The target is nitrogen regulatory protein P-II.

Target sequence: MQGYKLIAAIVPKGAAGRVMDAAREAGAEGGTILMARGTGVHEARRFFGITISSERELIVILTEQEKREAILDAVVRAGRLDEPARGIAFVLAVEEVTGIVHREEG

Starting antibody Fv, with heavy (HC) and light (LC) chains each numbered sequentially: VH: EVKLEESGGGLVQPGGSMKLSCAASGFLFSFLYLDWVRQSPEKGLEWVAEIQLGSESSAIHYAESVKGRFTVSRDDSKSSVYLQMNSLRAEDTGIYYCSGDSYDYWGQGTLVTVSA VL: QVVLTQSPGIMSASPGEKVTITCSASSSVSSMYWFQQKPGTSPKLWIYSTSRLISGVPARFRGSGSGTSYSLTISRMEAEDAATYYCQQVNNGVRTFGGGTKLEIK

All structures and effects on binding described here come from calculation, not experiment.

The first variant, HC Y103->E with LC Y48->E, is predicted to bind far more weakly than the starting design, which remains the template. In the template, LC Y48 rests against target R77 and HC Y103 grazes target R80. Glutamates might seem good partners for these arginines, but the variant cannot be placed reliably on the target, so their contacts are unknown.

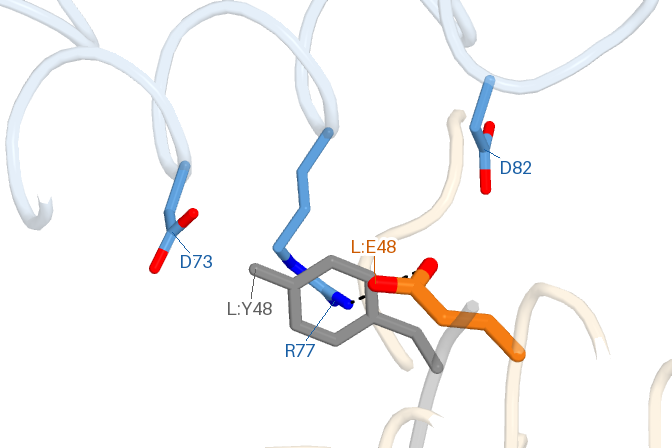
LC Y48->E near target D73, R77 and D82, with the old side chain gray, the new one orange and target residues blue. Each close-up shows one of several predicted models, with close polar atoms joined by dashes; the discussion ignores those that don't recur across predictions.

HC Y33->S with LC Y33->F is strongly disfavored by the calculation. HC Y33 lies against target G79, R80 and R86, while LC Y33 hydrogen-bonds to target D82. No dependable binding geometry emerges. Losing the ring of one tyrosine or the hydroxyl of the other could each contribute.

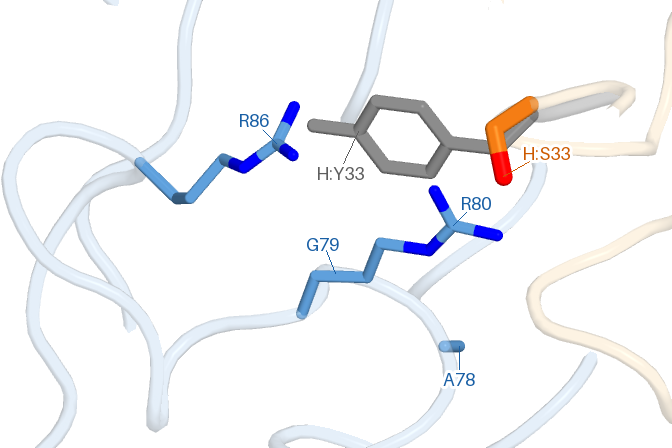
HC Y33->S, overlaid on the template pose, with target A78, G79, R80 and R86.

Combining HC Y33->P and HC D35->Y is predicted to weaken binding greatly. The replacements remove both the ring that covers target R80 and a carboxylate that forms a salt bridge with it. Proline may also distort CDR-H1, although the modelled complex is too uncertain to show this.

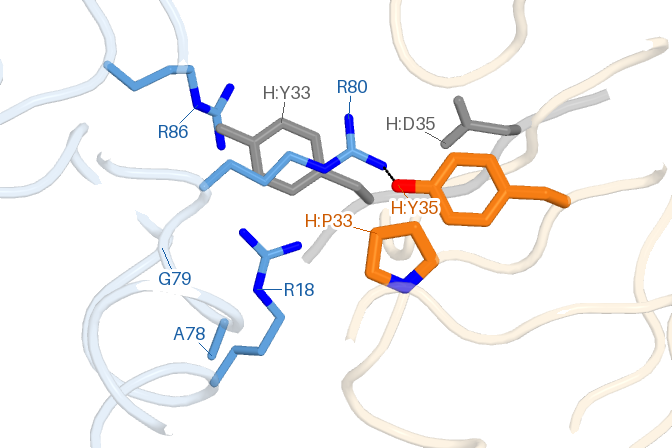
HC Y33->P and HC D35->Y with target R18, A78, G79, R80 and R86.

A variant with HC F31->L and LC R95->H is inferior by the score. HC L31 loses a marginal contact with target R18. LC R95 pairs with target E83 despite lying near the positive target R80 and R86, whereas histidine only brushes those arginines. LC I54 also leaves target R77. New hydrogen bonds form to target R80 and D82, so the lost salt bridge may matter more than these gains.

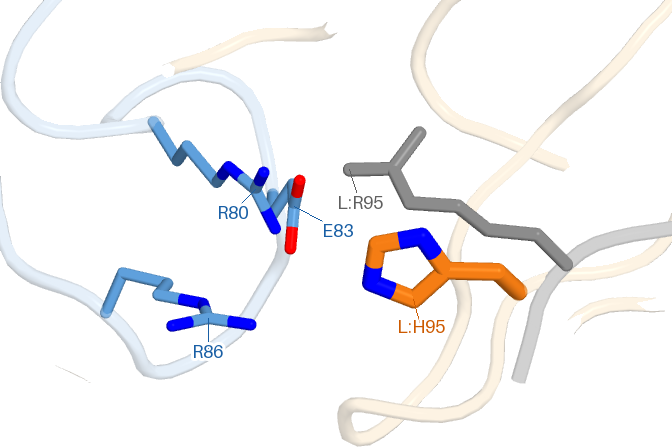
LC R95->H with target R80, E83 and R86.

HC Y33->H together with HC E50->D is computed to be highly unfavorable. HC E50 forms salt bridges with target R80 and R86, the same arginines that HC Y33 lies against. Both replacements look conservative, yet the variant has no trustworthy pose. Ring size, the reach of the acid, or both may be tightly constrained here.

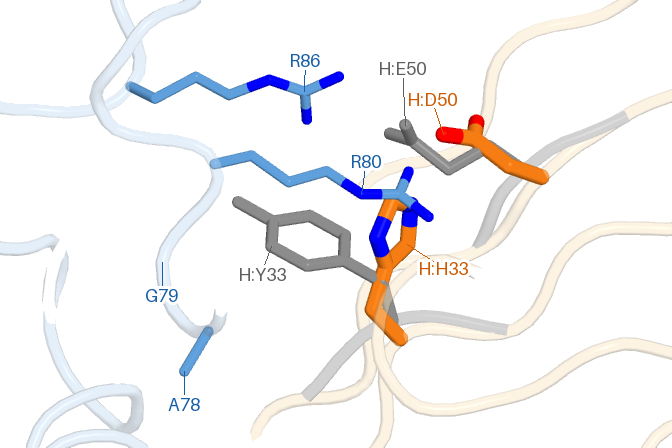
HC Y33->H and HC E50->D, overlaid on the template pose, with target A78, G79, R80 and R86.

With HC G54->I and LC R95->T, the antibody is predicted to bind more weakly. Isoleucine packs against target G14 and A15, which glycine hardly reaches. Threonine, however, makes no lasting contact, and the salt bridge to target E83 disappears. That loss plausibly outweighs the added packing, though the two effects are not separated.

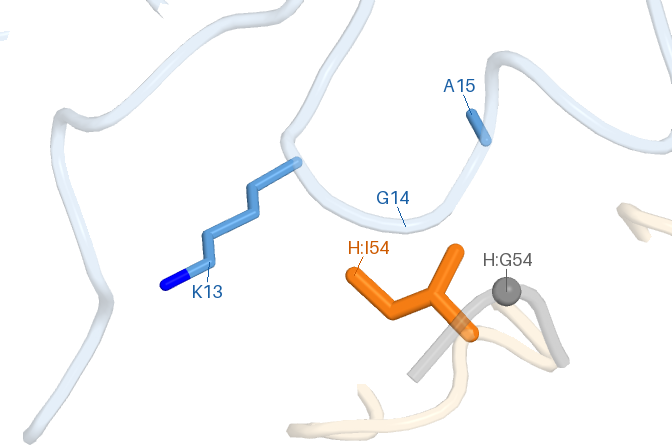
HC G54->I with target K13, G14 and A15.

The calculation disfavors HC L32->M with LC Y48->L. Methionine keeps target A15 and reaches P12, A78 and G79, but gives up R18. At LC position 48, packing shifts from target R77 to D82. CDR-H2 also gains contacts with target K13 and A15. The wider spread of contacts may not make up for the packing lost on two arginines.

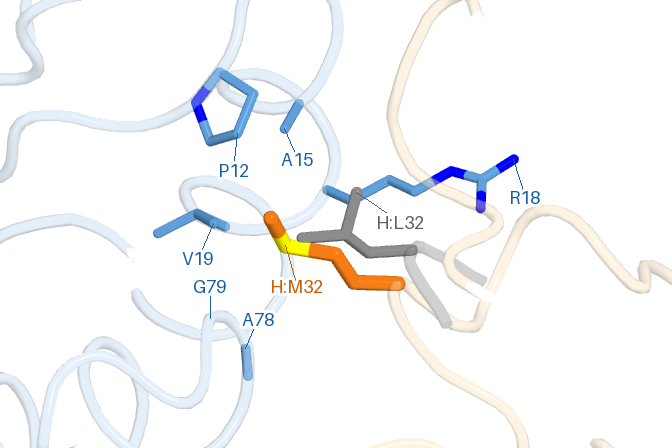
HC L32->M with target P12, A15, R18, V19, A78 and G79.

Together, HC F31->L, HC Y33->F and LC R95->N are predicted to weaken binding. Phenylalanine preserves the packing on target G79, R80 and R86, suggesting that the ring suffices for those contacts. Neither HC L31 nor LC N95 engages the target consistently. The missing salt bridge to target E83 is again a likely cost.

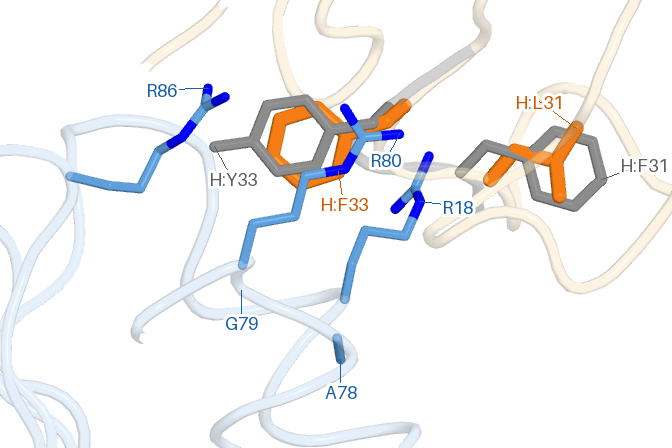
HC Y33->F and HC F31->L with target R18, A78, G79, R80 and R86.

HC F29->S with LC S31->T is superior by the score, and both replacements enter the template. HC position 29 has no stable target contact before or after, and LC T31 only skims target D82. The gains lie elsewhere: LC Y33 packs against target E83, and backbone hydrogen bonds link HC D101 to target R80 and LC S49 to target D82. The loops may settle differently, since the replaced side chains explain little directly.

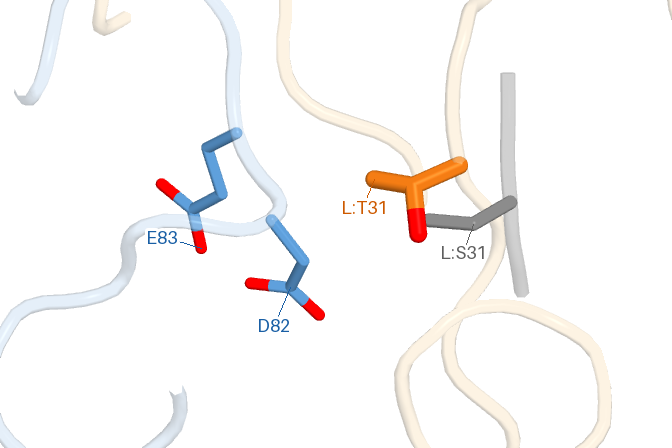
LC S31->T with target D82 and E83.

Against this template, HC Y33->E with HC E50->Q is predicted to bind much more weakly. HC E33 forms a salt bridge with target R86 but lacks the ring's packing on G79 and R80. Neutral HC Q50 loses both of its salt bridges, and the one between HC D35 and target R80 also breaks. A relocated acid appears to be a poor substitute for a ring and two well-placed carboxylates.

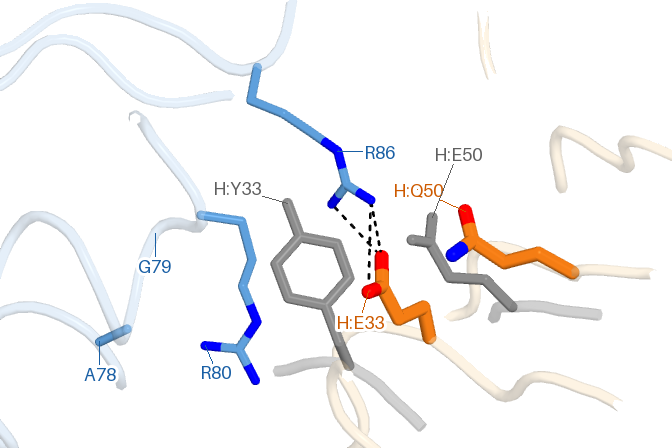
HC Y33->E and HC E50->Q with target A78, G79, R80 and R86.

The pair LC Y48->E and LC R95->P is far inferior by the score. It removes the ring lying on target R77 and the charged partner of target E83, and proline may additionally reshape CDR-L3. The resulting pose is too uncertain to assign new contacts.

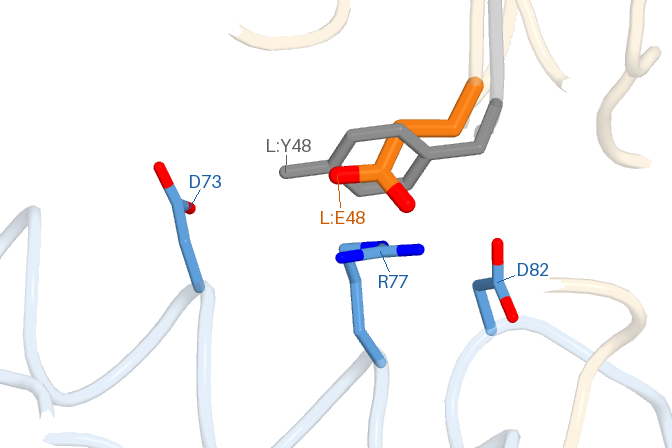
LC Y48->E, overlaid on the template pose, with target D73, R77 and D82.

HC S30->T, HC L32->S and HC D35->L are jointly computed to be very unfavorable. Position 30 loses its backbone hydrogen bond to target R18, and the small serine lacks leucine's packing on target A15 and R18. HC L35 cannot form a salt bridge with target R80, and HC Y33 slips off target G79. CDR-H1 seems to loosen at several points, with no single replacement clearly responsible.

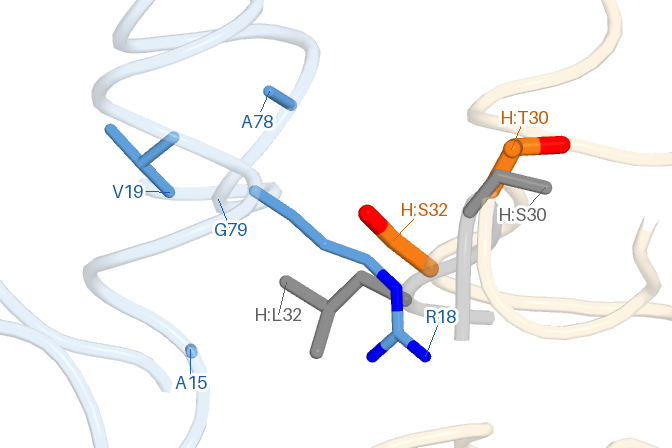
HC L32->S and HC S30->T with target A15, R18, V19, A78 and G79.

Introducing HC S55->D and HC D101->G is predicted to strengthen binding, so this variant becomes the template. Where serine only grazes target K13, HC D55 packs against target G14 and makes a hydrogen bond between their backbones. Glycine gives up the salt bridge to target R18 and, in this model, the backbone bond to R80. Target R18 now bonds to the backbones of HC F31 and L53 instead of HC S30, despite the nearby positive HC R74. Removing the aspartate may free it to take this position.

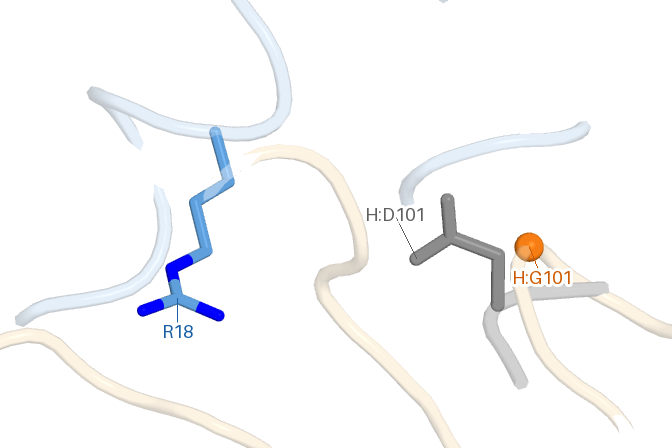
HC D101->G with target R18.

The triple replacement HC L28->I, HC F31->I and HC G54->L is favored by the calculation and is carried into the template. Positions 28 and 31 keep their hydrogen bonds to target R18, which use the backbone and so can survive a side-chain change. HC L54 covers target G14 and A15, small residues that leave room for a nonpolar group. HC S29 gains a hydrogen bond to target D21 and HC S30 packs against target D21 and A22, while HC S102 loses a bond to the target R77 backbone. The added packing probably helps, but no replacement is tested alone.

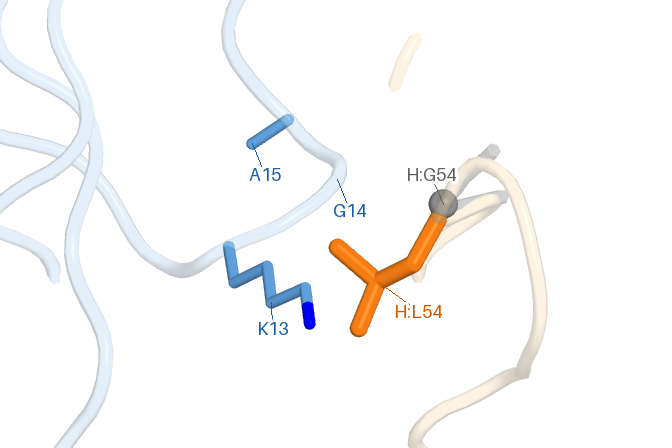
HC G54->L with target K13, G14 and A15.

HC Y33->D with LC Y33->N is predicted to weaken binding sharply. The aspartate forms salt bridges with target R80 and R86 and still packs against R80, but no longer covers G79. The asparagine loses the tyrosine's hydrogen bonds to target D82 and E83. Extra charge pairing apparently cannot replace what the two tyrosines supply together.

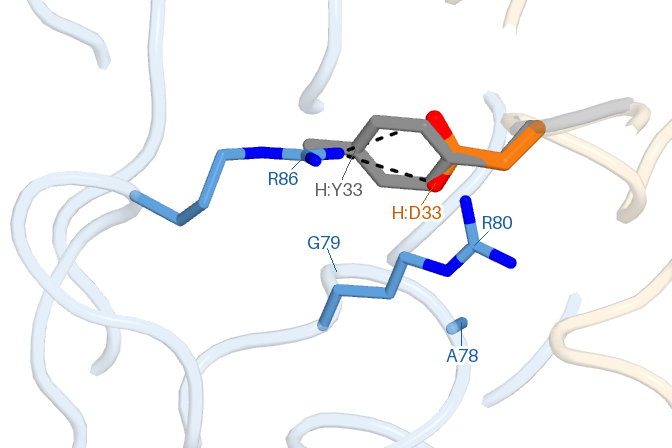
HC Y33->D with target A78, G79, R80 and R86.

Predicted binding is essentially unchanged by HC F27->S with HC D55->E, and the template is kept. Position 27 stays at the fringe of target E25. HC E55 retains the backbone bond and packing with target G14, consistent with a contact that depends little on the length of the acid.

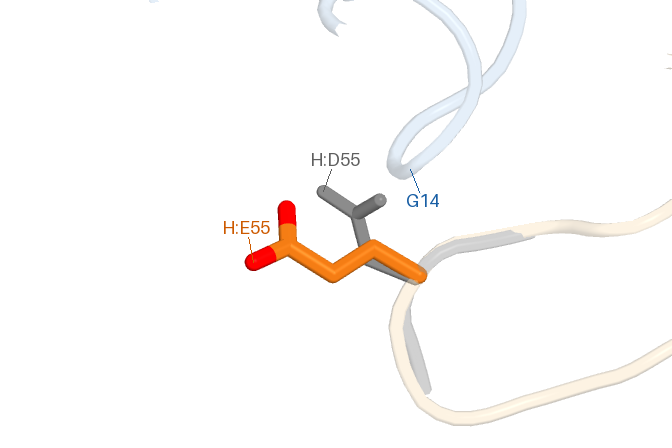
HC D55->E with target G14.

HC S30->G with LC T31->I is about level with the template by the score and is not adopted. Glycine loses the packing on target D21 and A22 and a hydrogen bond to E25. Meanwhile, isoleucine makes fuller contact with target D82 and E83, and HC S29 settles against target D21. These changes may offset each other.

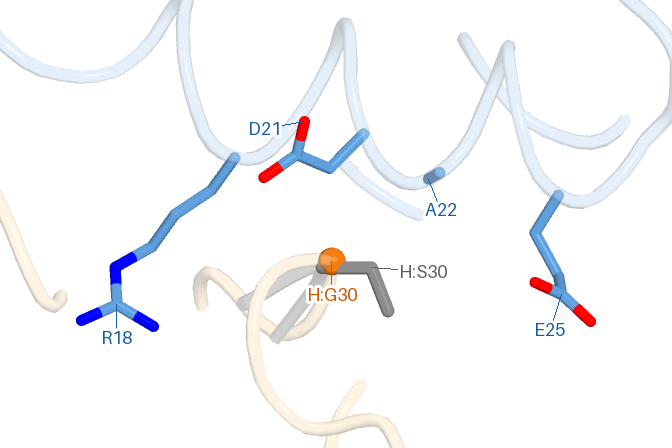
HC S30->G with target R18, D21, A22 and E25.

LC I54->T with LC G93->S is computed to be roughly neutral, leaving the template in place. Threonine drops a faint contact with target R77, and serine, like glycine, only just reaches target R86. Both positions appear peripheral.

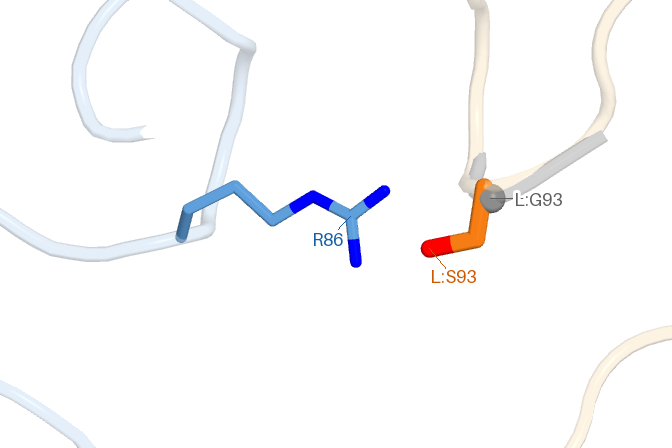
LC G93->S with target R86.

The best design carries HC L28->I, F29->S, F31->I, G54->L, S55->D and D101->G, plus LC S31->T. It is predicted to bind far more tightly than the start, and its interface is modelled with confidence.

Final sequence: VH: EVKLEESGGGLVQPGGSMKLSCAASGFISSILYLDWVRQSPEKGLEWVAEIQLLDESSAIHYAESVKGRFTVSRDDSKSSVYLQMNSLRAEDTGIYYCSGGSYDYWGQGTLVTVSA VL: QVVLTQSPGIMSASPGEKVTITCSASSSVSTMYWFQQKPGTSPKLWIYSTSRLISGVPARFRGSGSGTSYSLTISRMEAEDAATYYCQQVNNGVRTFGGGTKLEIK

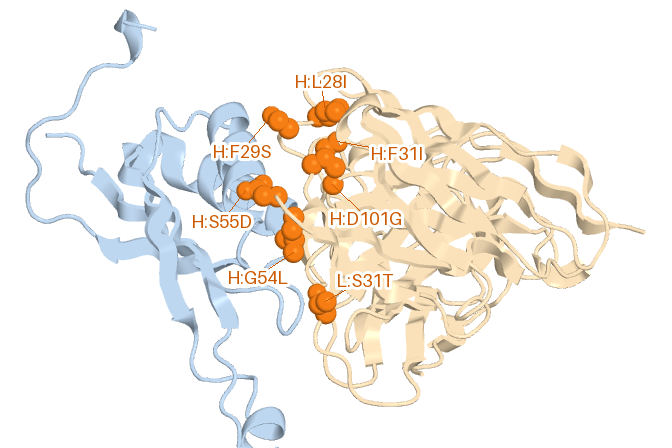
The whole final complex, with the target pale blue, the binder pale orange and side chains that differ from the start as orange spheres.

The predictions favor a binder that meets target R80 and R86 with an aromatic ring at HC 33, aspartate at HC 35 and glutamate at HC 50. Beside this core, target D82 and E83 take hydrogen bonds from LC Y33, with LC S49 adding to D82 and LC R95 forming a salt bridge with E83. Target R77 is held by the ring of LC Y48 and the acid of HC D104, and target D73 pairs with LC R52.

Around target R18, the favored arrangement has leucine at HC 32, backbone hydrogen bonds from HC 28, 31 and 53, and glycine at HC 101. Leucine at HC 54 covers target G14 and A15, either acid serves at HC 55, and serines at HC 29 and 30 reach target D21 and E25. Because the replacements come in groups, these preferences are inferences. The calculations argue against nonaromatic or smaller residues at HC 33, against removing or shortening the acids around target R80, and against giving up LC Y33, Y48 or R95, even when new contacts appear in exchange.